We start with a 64-residue minibinder, modelled against a bacterial response regulator.

Here is the target: MGRLALDDGARKVLVVDDDADWREFLRVSLEDLGYETTEAADGQEALDSLKRGERFGVMLLDLNMPGMSGLEVVEKLPRAATTPRIVFLTSAAAQDVGSALMSGPHYYLPKGASRDQLSLLLQSLGV

And here is the starting design: MRREEVSFTISKEEFLRALEKSESGEAYYRQARRVYPDSPNAVAIVRGNGDNADITVVRKAPEQ

Predicted starting complex, target first:
């Protein structure tokens, strides 16, 4: 029996959204593309995953979540070299998208992206 | 997969105005459609850059 491949974090994606159906679509699509996924149903769960030292290449982050918004998640992220690249994947209003994008060198894609569009996004980010 | 892409930069103000005037996703689709009118699966990826927004439109390269 050969040694199992190690998870290197670069191919691991943190999916943060309070919509369970959307998270499931993302999980299935990303895993079919060869990525490992961890899900968070709210901003605190996302922060807890990062604080436990889990490494991710990308975080797909909704803005409109109950309790803690995606912008608040970004504000609370540790400032470390291991912080994932952030893609706001959201149906939020333009003002909120604009504020989130200007908070740092982050990316945006509206919800409803196809598997092919997700693949193009991730490849353009180098993951 | 071979990819083609084009990038350009607009101000934050210009981006927000365009986004506010869009129906869901229209500004996003318009950017992709303007660059690659024959590629319905092209995607416009937006990245924050200080007071600007960098837009990269990506498609799967057509076969020759």

Every structure and outcome that follows is a computed prediction, and none has been checked by experiment.

The binder lays its second strand alongside a target strand, with backbone hydrogen bonds from its Val46 to target Tyr108 and from its Gly48 to target His106. From that same strand, Val43 and Ile45 reach the target helix carrying Gln117, Leu120 and Leu121. The binder's first helix covers another target helix, from Ala94 to Met102. This design is our first incumbent, the best so far, and each trial edits the incumbent and is compared with it.

## Trial 1: Tyr28Met + Val43Trp + Asn52Trp

With Tyr28Met + Val43Trp + Asn52Trp, predicted binding is reduced. Binder position 28, in the second helix, keeps target Pro110 but trades Leu109 for Tyr108. The tryptophan at 43 adds target Leu121 to the valine's contacts, while the one at 52 only grazes target Met102. Reaching more of the target is evidently not enough, though we cannot tell which edit costs us.

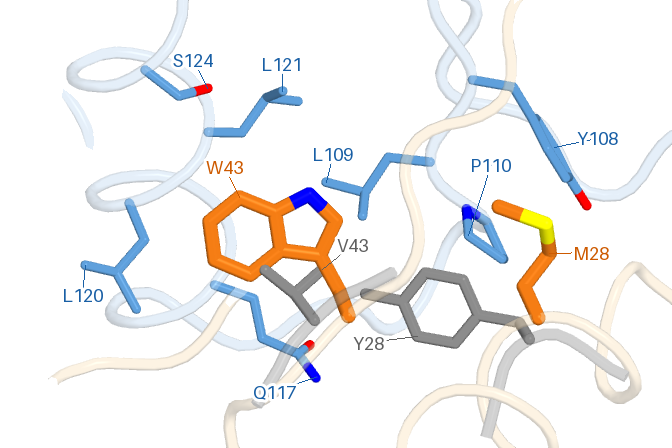
Val43Trp and Tyr28Met, with old side chains in gray, new ones in orange, and target residues including Tyr108, Pro110 and Leu121 in blue. These views use one predicted model apiece and draw its polar contacts as dashes; the text goes by what most predictions agree on, which may be fewer bonds.

## Trial 2: Gly48Pro

Gly48Pro comes out behind in the prediction. The proline meets target Leu101, Met102 and Gly104, but the backbone hydrogen bond to His106 is gone. Contacts shift elsewhere too, with the binder's Leu19 losing target Val97 and its Glu20 losing target Ala94. Proline restricts the backbone and has no amide hydrogen, so it plausibly disturbs the strand pairing.

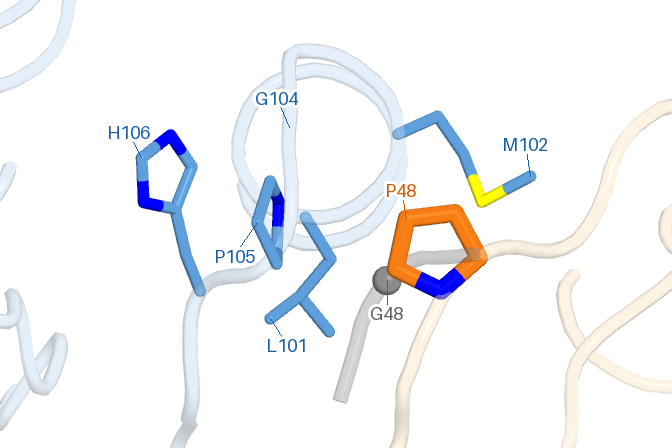
Gly48Pro beside target Leu101, Met102, Gly104 and His106.

## Trial 3: Arg3Lys + Tyr28His + Val43Ile

Arg3Lys + Tyr28His + Val43Ile improves predicted binding, and all three edits enter the incumbent. The binder's Lys3 keeps target Gln123 and exchanges Leu120 for Ser124, while its His28 lies against target Tyr108 and Pro110. The isoleucine at 43 retains target Leu109, Gln117 and Leu120 and adds Leu121.

Tryptophan reaches those same residues in trial 1. Perhaps a compact aliphatic side chain fits this largely hydrophobic patch better, but neither trial isolates the position.

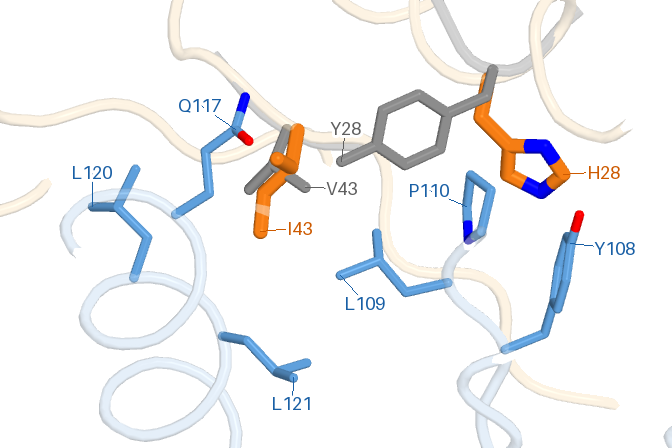
Val43Ile and Tyr28His among target Tyr108, Leu109, Pro110, Leu120 and Leu121.

## Trial 4: Phe15Tyr + Leu16Ala + Ser24Asp

By the model, Phe15Tyr + Leu16Ala + Ser24Asp makes the design less likely to bind. In the binder's first helix, Tyr15 keeps target Leu101 but loses Tyr108, and Ala16 falls short of target Gly98. The loop residue at 24 gives up a faint contact with target Ser91. Thinner packing between the helices is a reasonable explanation.

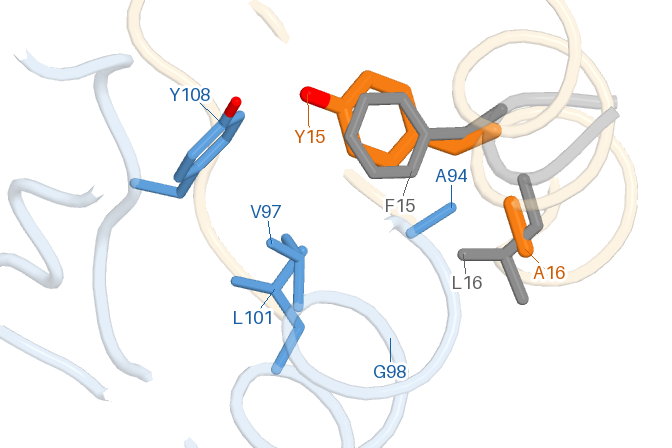
Phe15Tyr and Leu16Ala with target Gly98, Leu101 and Tyr108.

## Trial 5: Lys12Ala + Leu16Phe + Glu20Lys

Next is Lys12Ala + Leu16Phe + Glu20Lys, and predicted binding is greatly reduced. All three sit in the binder's first helix. The alanine hardly reaches target Met102, the phenylalanine stays against target Gly98, and the new lysine lets go of target Ala94. Lost packing, added bulk and rearranged charges could each contribute.

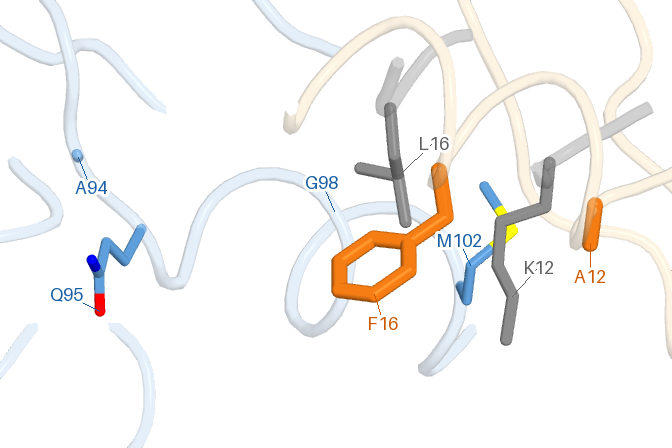
Leu16Phe and Lys12Ala opposite target Ala94, Gly98 and Met102.

## Trial 6: Ala53Val + Glu63Pro

Ala53Val + Glu63Pro comes out ahead in the prediction, so we carry both forward. The valine, in the binder's third strand, now brushes target Leu101. Position 63, near the binder's end, makes no lasting contact before or after. These contacts do little to explain the gain.

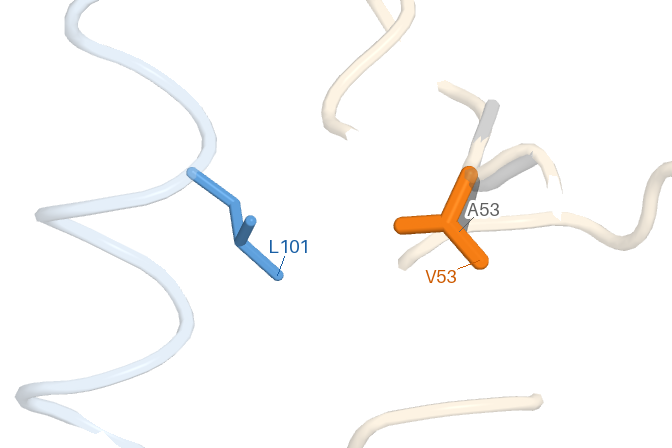
Ala53Val near target Leu101.

## Trial 7: Gly48Pro

On the new incumbent, Gly48Pro leaves the design far less likely to bind, by the model. The glycine pairs with the backbone of target His106, whereas the variant cannot be placed reliably on the target at all. Disrupted strand pairing would fit, though we have no new contacts to inspect.

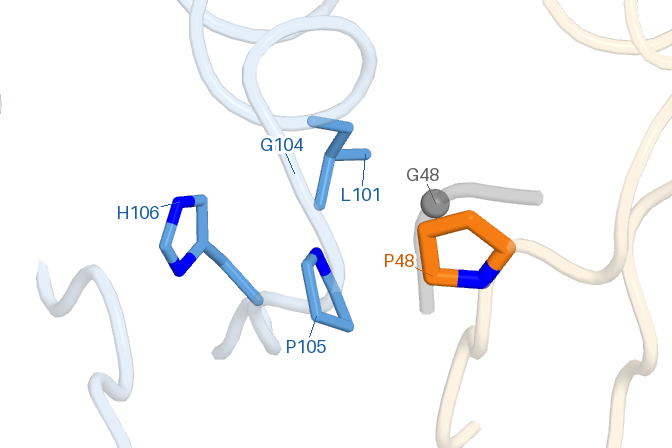
Gly48Pro with target Leu101, Gly104, Pro105 and His106.

## Trial 8: Lys3Leu + Phe15Tyr

With Lys3Leu + Phe15Tyr, predicted binding is essentially unchanged, and the incumbent stays. The leucine keeps target Gln123 and adds Ser124, which also gains a hydrogen bond from the binder's Glu5. The tyrosine holds both of the phenylalanine's target partners, Leu101 and Tyr108. Either ring seems acceptable here, which hints that the loss in trial 4 involves the other edits.

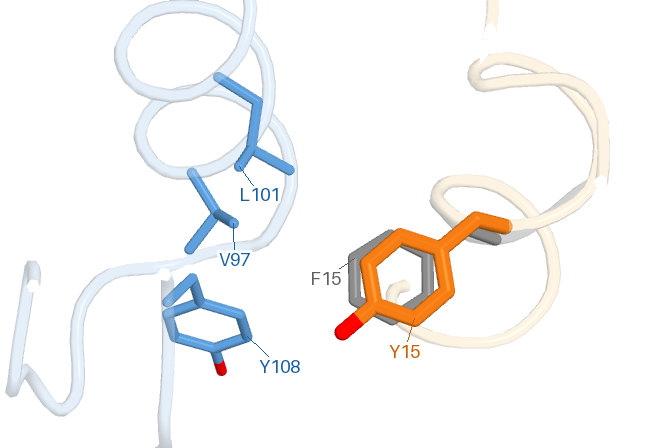
Phe15Tyr beside target Val97, Leu101 and Tyr108.

## Trial 9: Asn41Leu + Ile45Glu + Val46Trp

Asn41Leu + Ile45Glu + Val46Trp falls far behind in the prediction, and no dependable bound arrangement emerges. In the incumbent, Asn41 has a backbone hydrogen bond with target Gln117, Ile45 rests against target Tyr107 and Leu121, and Val46 pairs with target Tyr108. Burying a carboxylate among those nonpolar groups is probably costly, and tryptophan may crowd the paired strands.

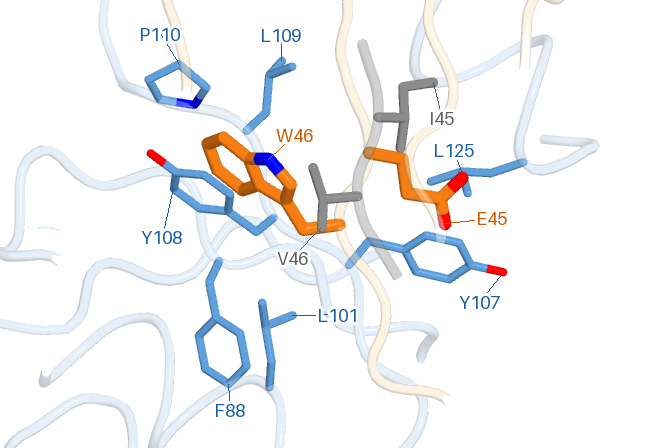
Val46Trp and Ile45Glu, overlaid on the earlier design's pose, with target Leu101, Tyr107 and Tyr108.

## Trial 10: Lys12Leu

Lys12Leu improves predicted binding and gives us a new incumbent. Where the lysine touches only target Met102, the leucine engages Leu101 as well, and the binder's Val46 also picks up that target leucine. Because this edit comes alone, it earns the credit. The likely reason is that a branched, uncharged side chain better matches this hydrophobic end of the target helix.

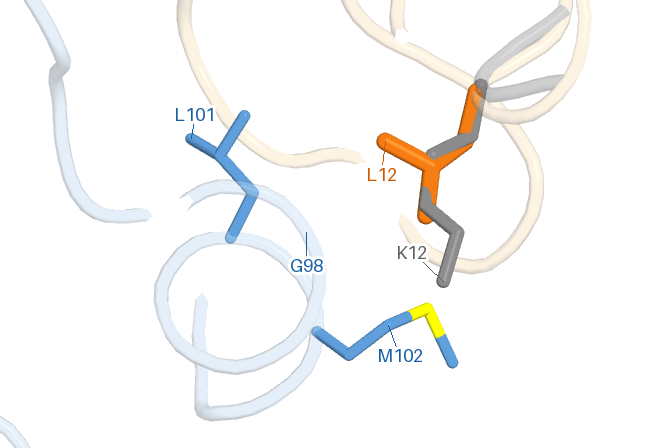
Lys12Leu facing target Gly98, Leu101 and Met102.

## Trial 11: Gly48Pro + Lys60Glu

Gly48Pro + Lys60Glu sharply reduces predicted binding. The proline touches target Leu101 but forfeits the hydrogen bond to His106, and the binder's Leu12 and Val46 both lose target Leu101. Binder position 60 skims target Leu120 with either charge. The contacts point toward the proline, although the charge reversal may contribute.

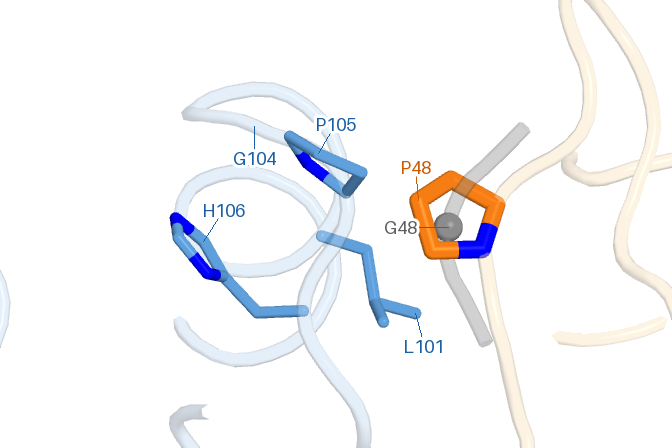
Gly48Pro alongside target Leu101, Pro105 and His106.

## Trial 12: Ile45Ala

After Ile45Ala, the model finds the design less likely to bind. The isoleucine sits snugly against target Tyr107 and Leu121, while alanine makes only glancing contact with them and with Ser124. The hydrogen bond between binder Asn41 and target Gln117 also disappears. No charge is introduced, so this site appears to need hydrophobic volume.

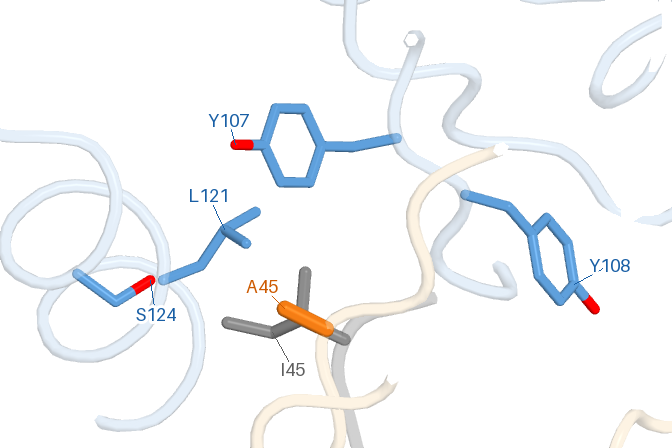
Ile45Ala with target Tyr107, Leu121 and Ser124.

## Trial 13: Ile43Lys + Ala44Tyr + Ile45Gln

For Ile43Lys + Ala44Tyr + Ile45Gln, predicted binding is much reduced, and the binder's placement becomes uncertain. The two isoleucines had covered target Tyr107, Leu109, Leu120 and Leu121, with the alanine between them lightly touching the target strand. Lysine and glutamine presumably suit that nonpolar surface poorly, and the tyrosine may be too large.

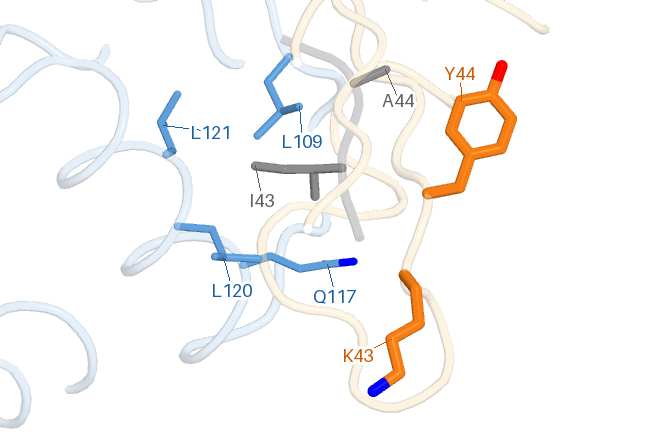
Ile43Lys and Ala44Tyr, overlaid on the earlier design's pose, with target Leu109, Gln117, Leu120 and Leu121.

## Trial 14: Gly48Pro

Gly48Pro, alone on this incumbent, comes out far behind in the prediction. The proline gains target Leu101 and Pro105 at the expense of the His106 hydrogen bond. The binder's Leu12, Asn41 and Arg47 each lose a contact too. So proline can produce a large loss without the Lys60Glu of trial 11.

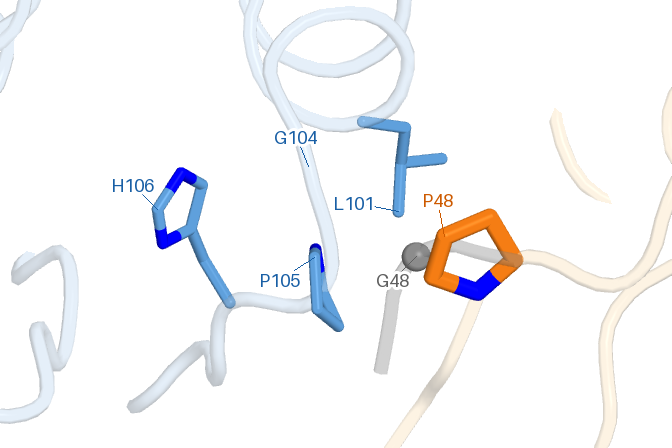
Gly48Pro near target Leu101 and the stretch from Gly104 to His106.

## Trial 15: Gly48Ile

With Gly48Ile, the design is much less likely to bind, by the model. Isoleucine has an amide hydrogen, yet it too loses the bond to target His106. It meets target Leu101, while the binder's Leu12 and Val46 lose that residue. Proline's peculiar backbone therefore cannot be the whole story. More likely, this site needs glycine's small size or its conformational freedom.

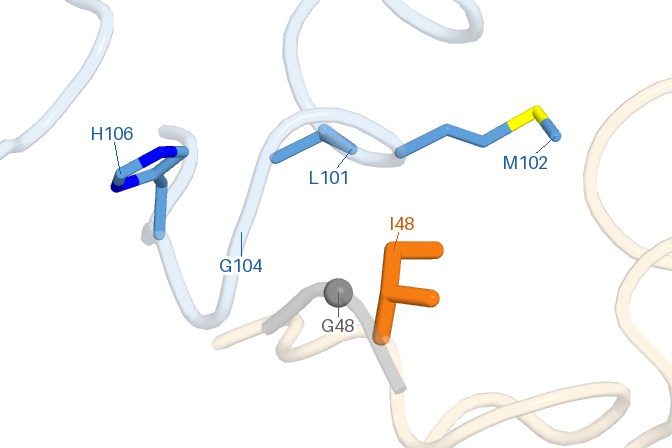
Gly48Ile beside target Leu101, Met102, Gly104 and His106.

## Trial 16: Ser7Thr + Gly48Pro

Ser7Thr + Gly48Pro greatly reduces predicted binding. Binder position 7 stays clear of the target in both forms. The proline again exchanges the bond to target His106 for contact with Leu101, and the binder's Ile43 loses target Leu109. Given its behaviour alone, proline is the probable cause.

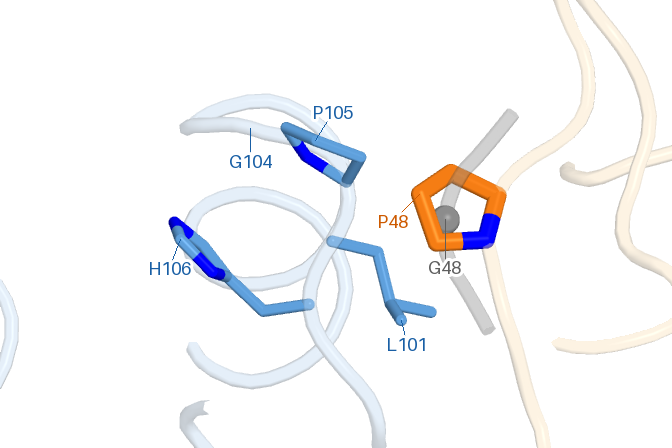
Gly48Pro and the neighbouring target residues Leu101, Gly104, Pro105 and His106.

## The final design

The overall best is the incumbent from trial 10, carrying Arg3Lys + Lys12Leu + Tyr28His + Val43Ile + Ala53Val + Glu63Pro. It comes out far ahead of the start in the prediction, with a confidently modelled interface.

Its sequence is: MRKEEVSFTISLEEFLRALEKSESGEAHYRQARRVYPDSPNAIAIVRGNGDNVDITVVRKAPPQ

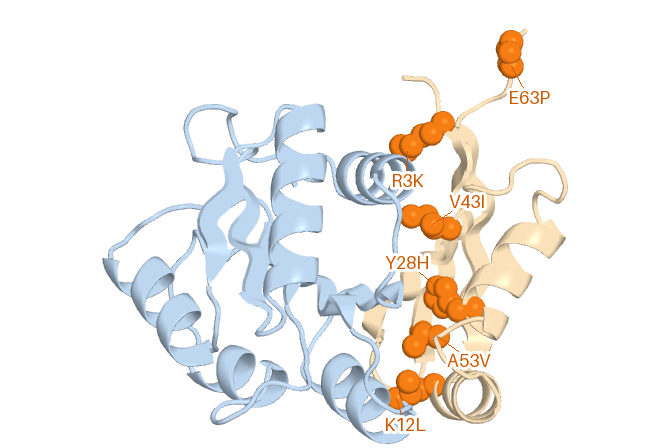
The whole final complex, with the target in pale blue, the binder in pale orange and side chains that differ from the start as orange spheres.

So what does this target want? The predictions favor a binder strand paired with its own, Val46 to target Tyr108 and Gly48 to target His106. They favor medium-sized hydrophobic side chains at binder positions 43 and 45, here both isoleucine, over target Tyr107, Leu109, Leu120 and Leu121. On the binder's first helix, they favor leucine at 12 against target Leu101 and Met102, with an aromatic ring retained at 15 and leucines at 16 and 19.

They argue against replacing Gly48, where both proline and isoleucine fare badly, and against shrinking Ile45. More tentatively, since those edits come in groups, they discourage charged, polar or very bulky residues from binder positions 43 to 46, and trimming the contact face of the first helix to alanine.